The starting design was an antibody Fv modelled against a PepSY domain-containing protein from Pseudoalteromonas.

Target sequence: MRLSVCFLLFTCLTCTQVLGQTPKGEPISKKQAVELALAECQGRTLKITEQSDDYIVRILRDDGRVVDIRVDKKNGTVKKD

Starting design: VH: QVQLVQSGAEVKKPGASVKVSCKASGYTSTNNVFSWVRQAPGQGLEWMGVIYTGDEPDYAQKLQGRVTMTTDTSTSTAYMELRSLRSDDTAVYYCARIGSSDEGVWGQGTTVTVSS VL: DIQMTQSPSSLSASVGDRVTITCRASEDIIDFLSWYQQKPGKAPKLLIYAADKLATGVPSRFSGSGSGTDFTLTISSLQPEDFATYYCQQELDGDTFGQGTKLEIK

All structures and outcomes here were computed by structure prediction, and no binding was measured. Numbering is sequential along each chain; binder residues carry VH or VL, and all others are the target's.

The Fv sat across the target's strands, with VH Tyr52 against Leu46, Arg58 and Val66. VH Asp55, VH Asp58 and VL Glu91 formed salt bridges with Arg58, Lys47 and Arg44, respectively. VL Ile30 met the helix at Lys30 and Lys31, and VH Ser100 hydrogen-bonded to loop residue Asp62. Each step modified the best design so far, called the template.

## Step 1: VH Asp55→Lys / VL Phe32→Ser

VH Asp55 paired with Arg58 but lay near the like-charged Asp68, while VL Phe32 rested on Val34 and Thr45. The variant was a far better predicted binder and became the template. The lysine bridged to Asp68 and lay against Arg58 and Val66, the serine made no stable contact, and VH Thr30 lost its hydrogen bond to Asp63. Relieving charge repulsion plausibly helped, though neither substitution was tested alone.

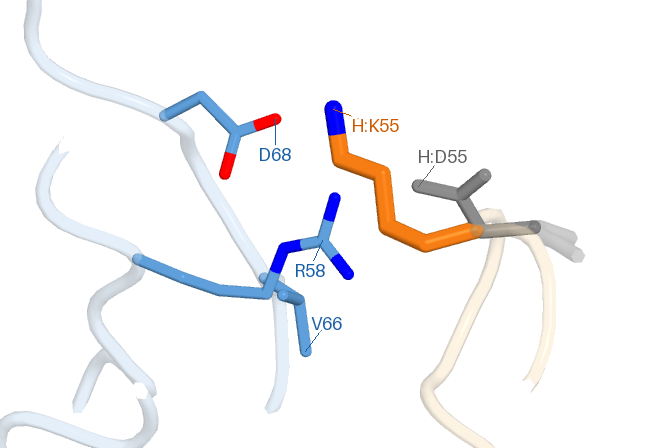
VH Asp55→Lys, with the old side chain gray, the new one orange, and target Arg58, Val66 and Asp68 blue. These views use one predicted model apiece and draw its polar contacts as dashes; the discussion ignores those that don't recur across predictions.

## Step 2: VL Asp93→Asn

VL Asp93, in CDR-L3, had no consistent target contact. Predicted binding was essentially unchanged, and the template stayed. Asparagine found no partner either, suggesting that this charge mattered little.

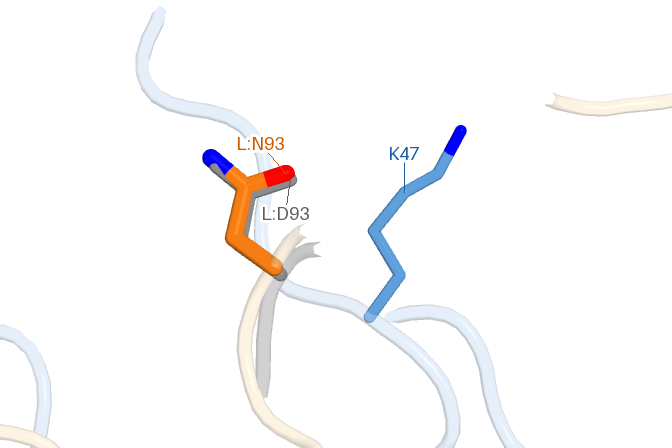
VL Asp93→Asn with target Lys47.

## Step 3: VH Asp58→Ala / VL Ile30→Thr

VH Asp58 paired with Lys47, and VL Ile30 covered Lys30, Lys31 and Val34. A far poorer predicted binder resulted and was dropped. Alanine touched Lys47 without a salt bridge, threonine reached only Lys31, and VL Leu92 lost its backbone hydrogen bond with Ile48. The missing charge pair was a likely cause, although reduced helix packing may have contributed.

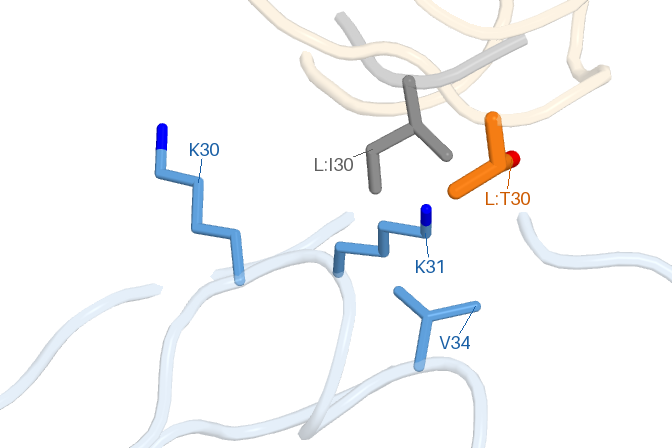
VL Ile30→Thr with target Lys30, Lys31 and Val34.

## Step 4: VH Gly99→Glu

VH Gly99, in CDR-H3, hydrogen-bonded to Arg44 through its backbone. The variant was neither a better nor a poorer predicted binder and was set aside. Glutamate kept that bond, which needs no particular side chain, and added no salt bridge.

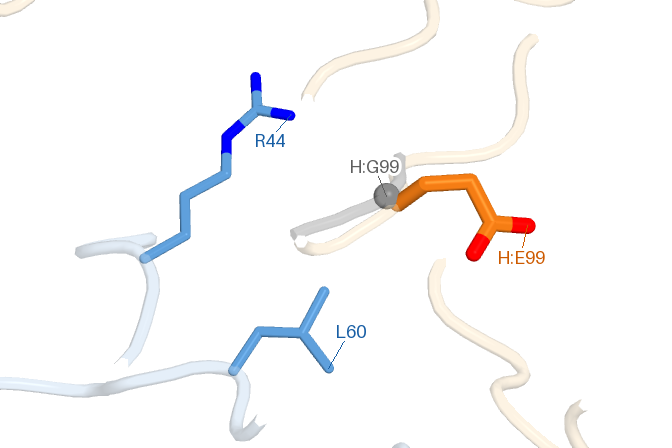
VH Gly99→Glu with target Arg44 and Leu60.

## Step 5: VL Ile30→Val

VL Ile30 lay along the helix at Lys30, Lys31 and Val34. Shortening it left predicted binding about level, so isoleucine stayed. Valine touched only Lys31, as threonine had, pointing to the VH Asp58 substitution as the likelier problem in step 3.

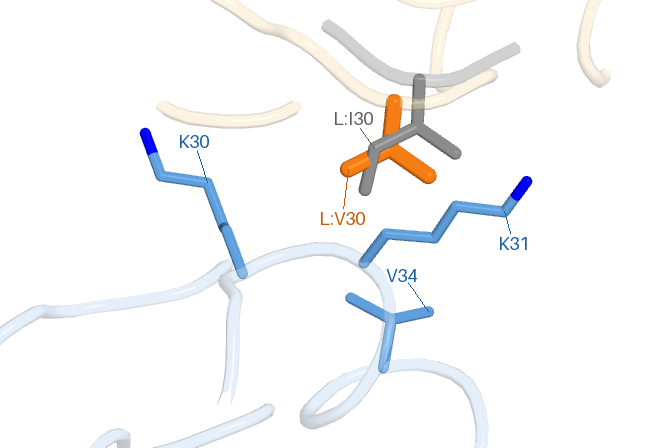
VL Ile30→Val with target Lys30, Lys31 and Val34.

## Step 6: VH Thr53→His / VH Lys55→Met / VL Glu91→Trp / VL Leu92→Val

VH Thr53 grazed Gly64 and Val66, VH Lys55 and VL Glu91 bridged to Asp68 and Arg44, and VL Leu92 held Ile48. The combination was a comparable predicted binder and was not adopted. Both salt bridges disappeared and histidine made no lasting contact, but methionine lay against Arg58, Val66 and Val67, tryptophan met Thr45, and valine kept the Ile48 contacts. Either new packing compensated or those bridges were dispensable.

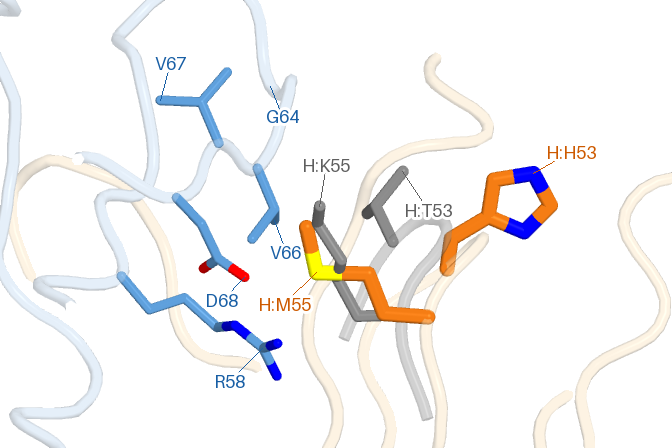
VH Lys55→Met / VH Thr53→His with target Arg58, Gly64, Val66, Val67 and Asp68.

## Step 7: VH Asp58→Arg

VH Asp58, in CDR-H2, formed the salt bridge with Lys47. Reversing its charge gave a far poorer predicted binder, which was discarded. Arginine touched Lys47 but could not pair with it, and VH Ser100 lost its bond to Asp62. This lone substitution suggested that Lys47 needed an acidic partner.

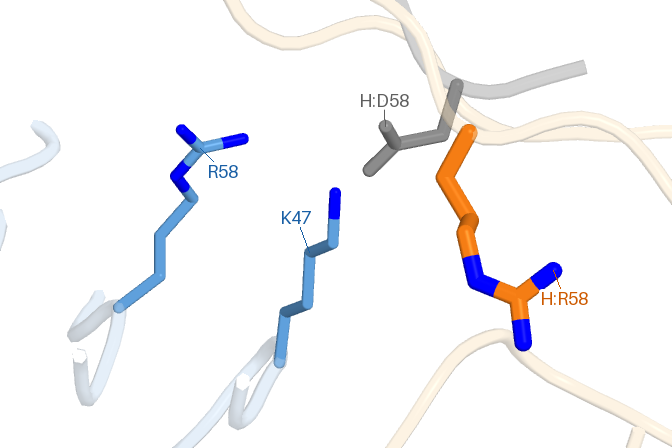
VH Asp58→Arg with target Lys47 and Arg58.

## Step 8: VH Tyr52→Gln / VH Asp58→Gln

VH Tyr52 covered Leu46, Arg58 and Val66, while VH Asp58 engaged Lys47. The double glutamine was a far poorer predicted binder, and the template held. Its placement was too uncertain to read contacts from, so blaming the lost ring or charge remained conjecture.

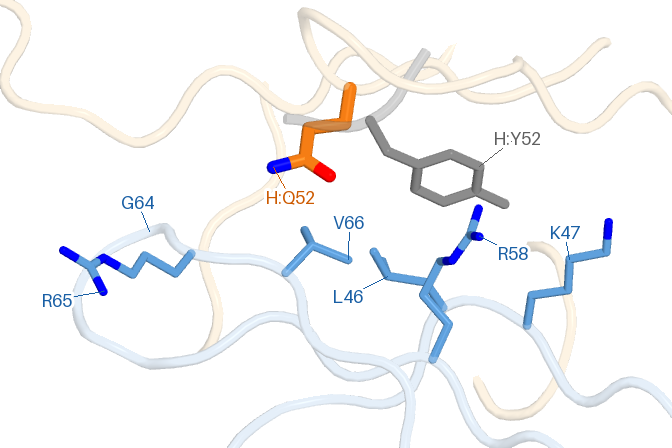
VH Tyr52→Gln with target Leu46, Lys47, Arg58 and Val66.

## Step 9: VL Ile30→Leu

VL Ile30 spanned Lys30, Lys31 and Val34. Its isomer made a similar predicted binder and was not kept. Leucine retained Lys31 and Val34, implying that packing against Lys30 was expendable.

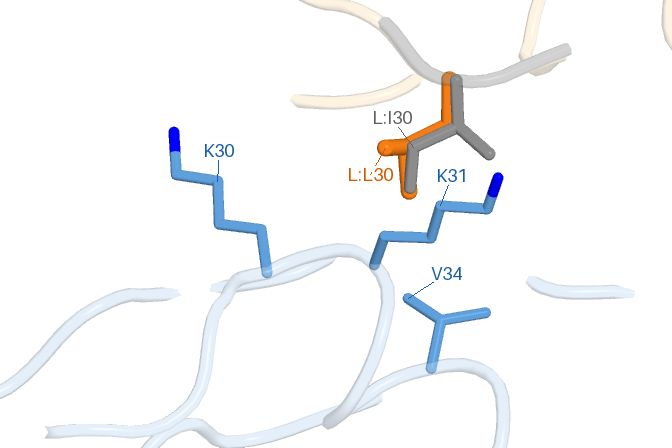
VL Ile30→Leu with target Lys30, Lys31 and Val34.

## Step 10: VH Thr53→Ala / VL Ile30→Met

VH Thr53 skimmed Gly64 and Val66, and VL Ile30 sat on the helix. Predicted binding hardly moved, leaving the template in place. Alanine brushed Val66 and methionine touched Lys31 and Val34; the helix apparently accepted several aliphatic shapes.

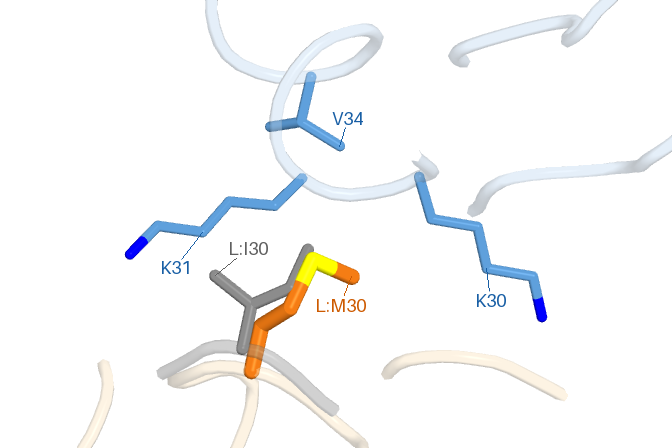
VL Ile30→Met with target Lys30, Lys31 and Val34.

## Step 11: VL Asp95→Tyr

VL Asp95, in CDR-L3, had no regular partner on the target. Tyrosine made a better predicted binder and was carried forward. It hydrogen-bonded to the Leu46 backbone, and the backbone of VL Asp28 gained a bond to Lys30. The longer side chain probably reached a strand that aspartate could not.

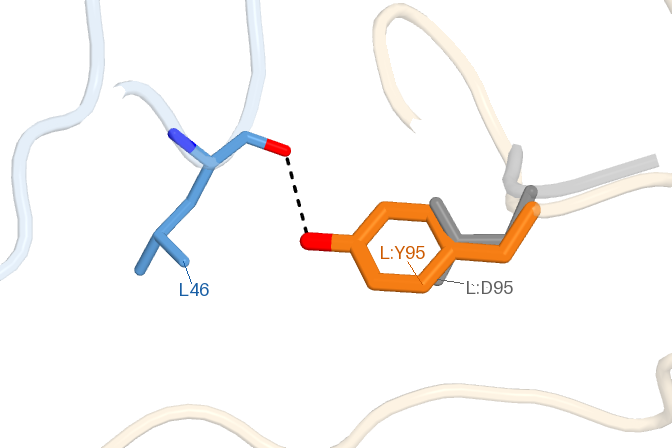
VL Asp95→Tyr with target Leu46.

## Step 12: VH Lys55→Tyr / VL Ile30→Leu / VL Glu91→Asp / VL Tyr95→Pro

VH Lys55 paired with Asp68, VL Ile30 met the helix, VL Glu91 paired with Arg44, and VL Tyr95 bonded to Leu46. This set was a poorer predicted binder and was rejected. The new tyrosine bonded to the Val66 backbone, leucine extended to Glu35, and aspartate kept the Arg44 bridge. However, the Asp68 bridge, the Leu46 bond and VL Leu92's backbone bond with Ile48 all vanished, perhaps outweighing those gains.

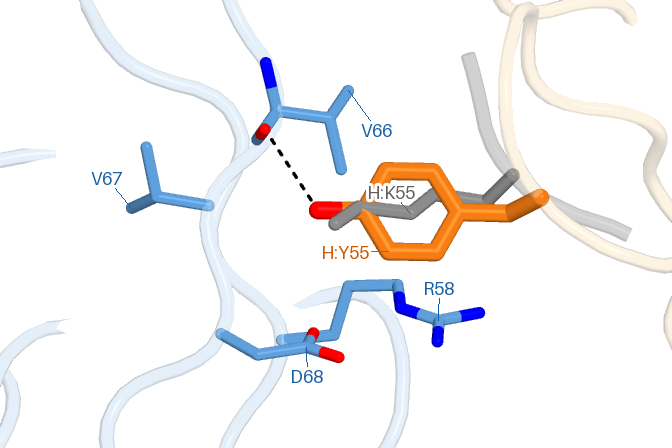
VH Lys55→Tyr with target Arg58, Val66, Val67 and Asp68.

## Step 13: VH Tyr52→Met / VH Ser100→Arg / VH Ser101→Gly / VL Glu27→Pro

VH Tyr52 lay on the strands, VH Ser100 contacted Leu60 and Asp62, VH Ser101 grazed Arg44, and VL Glu27 bridged to Lys30. The result, a far poorer predicted binder, was dropped. Methionine kept the tyrosine's partners and glycine still brushed Arg44, but arginine left Leu60 and bonded to the Asp62 backbone, while proline lost the Lys30 bridge. VH Lys55 also came near the like-charged Arg58. A more positive binder may have suited this basic surface badly, though no single cause was isolated.

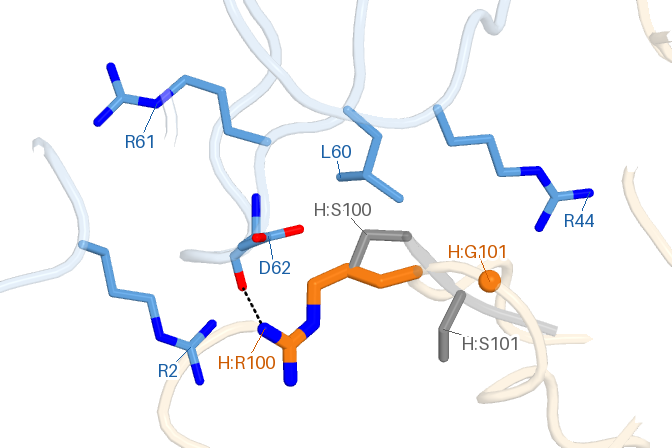
VH Ser100→Arg / VH Ser101→Gly with target Arg44, Leu60, Arg61 and Asp62.

## Step 14: VH Ile98→Glu / VL Ile30→Tyr

VH Ile98 leaned on Arg44, and VL Ile30 on the helix. Replacing both produced a far poorer predicted binder, so both isoleucines stayed. Glutamate gained an Arg44 salt bridge, but tyrosine missed Val34, VL Asp28 lost its Lys30 bond, and VH Lys55 approached Arg58. Burying a charge or accommodating a bulky ring could have been costly; the contacts did not settle which.

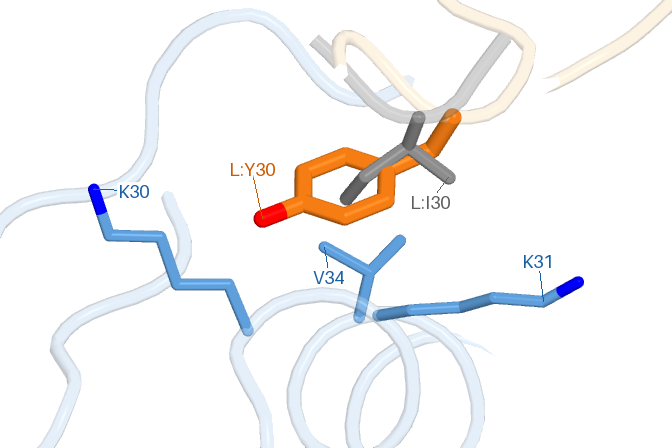
VL Ile30→Tyr with target Lys30, Lys31 and Val34.

## Step 15: VH Tyr52→Pro / VH Asp58→Leu / VH Gly99→Pro / VL Glu91→Asp

VH Tyr52 covered the strands, VH Asp58 paired with Lys47, and VH Gly99 and VL Glu91 both held Arg44. This variant was a far poorer predicted binder and went no further. VH Pro52 touched only Val66, and VH Pro99 lost the backbone bond to Arg44. The Arg44 salt bridge survived, but those to Lys47 and Asp68 broke. Given step 7, losing VH Asp58 probably contributed.

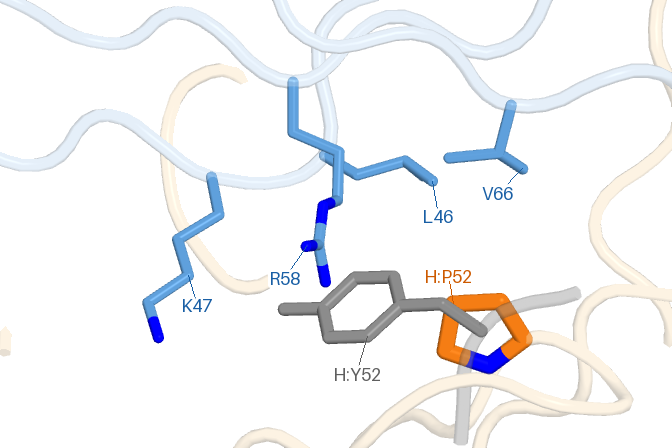
VH Tyr52→Pro with target Leu46, Lys47, Arg58 and Val66.

## Step 16: VH Gly99→Ser / VH Ser101→Asp / VH Asp102→Gly / VL Leu92→Ala

VH Gly99 bonded to Arg44, VH Ser101 brushed it, VH Asp102 had no persistent contact, and VL Leu92 held Ile48 by packing and a backbone bond. Together the substitutions gave a better predicted binder, which became the template. Serine and alanine preserved the backbone bonds, while VH Asp101 and VH Gly102 had no stable partners. Framework residue VL Tyr49 now met Arg44, although VL Glu27 lost its Lys30 bridge. The loops may have settled more favorably, but the contacts offered no clear explanation.

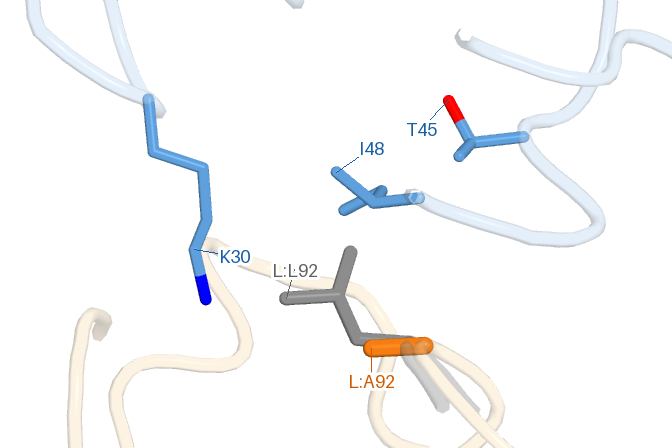
VL Leu92→Ala with target Lys30, Thr45 and Ile48.

## Step 17: VH Asn31→Asp / VH Thr53→Pro / VL Glu91→Thr / VL Asp93→Ser

VH Asn31 touched Leu60 and VL Glu91 bridged to Arg44; VH Thr53 grazed Gly64 and Val66, and VL Asp93 skimmed Lys47 and Ile48. An equivalent predicted binder emerged and was not adopted. Aspartate left Leu60, proline rested on Val66, and threonine and serine made only glancing contacts. As in step 6, the Arg44 bridge seemed replaceable.

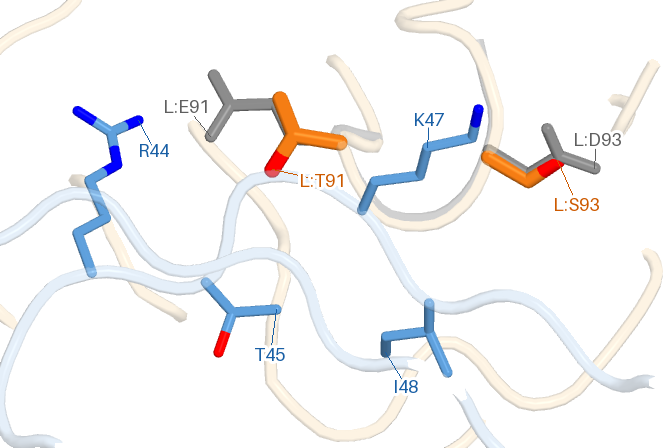
VL Glu91→Thr / VL Asp93→Ser with target Arg44, Thr45, Lys47 and Ile48.

## Step 18: VH Thr53→Pro

VH Thr53 only just reached Gly64 and Val66. With proline alone, predicted binding stayed about the same, and threonine was retained. Proline settled against Val66 while VH Asn31 lost Leu60, possibly an even trade.

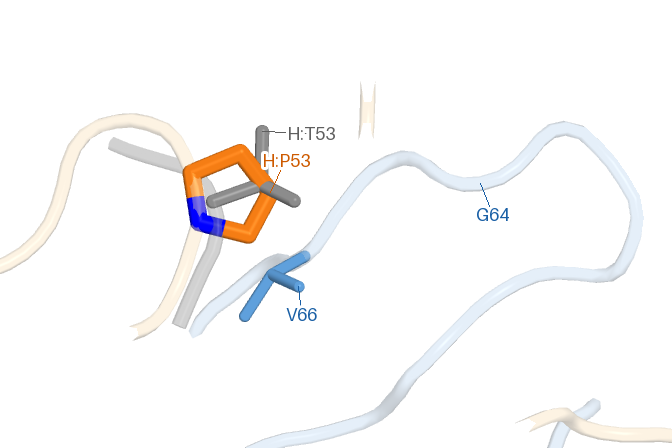
VH Thr53→Pro with target Gly64 and Val66.

## The resulting design

The best design combined steps 1, 11 and 16 and was a far better predicted binder than the start, with a confidently modelled interface.

Final design: VH: QVQLVQSGAEVKKPGASVKVSCKASGYTSTNNVFSWVRQAPGQGLEWMGVIYTGKEPDYAQKLQGRVTMTTDTSTSTAYMELRSLRSDDTAVYYCARISSDGEGVWGQGTTVTVSS VL: DIQMTQSPSSLSASVGDRVTITCRASEDIIDSLSWYQQKPGKAPKLLIYAADKLATGVPSRFSGSGSGTDFTLTISSLQPEDFATYYCQQEADGYTFGQGTKLEIK

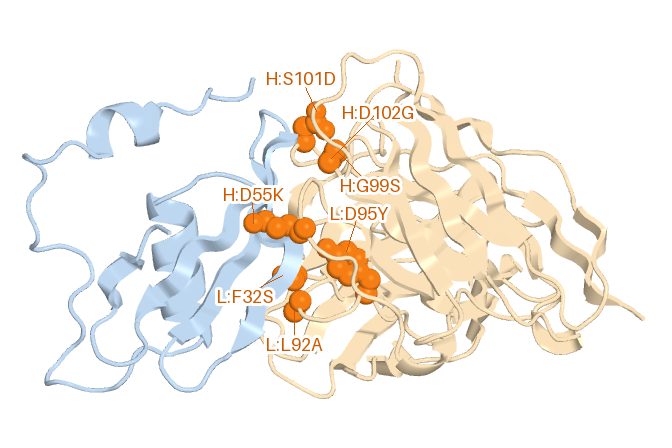
The final complex, with the target pale blue, the binder pale orange, and side chains that differ from the start as orange spheres.

The predictions most clearly favored aspartate at VH 58, facing Lys47: every variant lacking it fared far worse. They also favored VH Tyr52 over Leu46 and Arg58, though it was never replaced alone, and VL Tyr95 reaching the Leu46 backbone. At VH 55, near Asp68, lysine or methionine appeared preferable to an acid. Backbone bonds from VH 99 to Arg44 and from VL 92 to Ile48 survived several side chains, with small ones in the best design. VL 30 accepted various aliphatic residues, and VH 53, VL 91 and VL 93 were permissive.

The predictions argued against a positive charge at VH 58. Proline at VH 52, VH 99 or VL 95, glutamate at VH 98, arginine at VH 100 and tyrosine at VL 30 also looked worth avoiding, although each appeared only alongside other substitutions.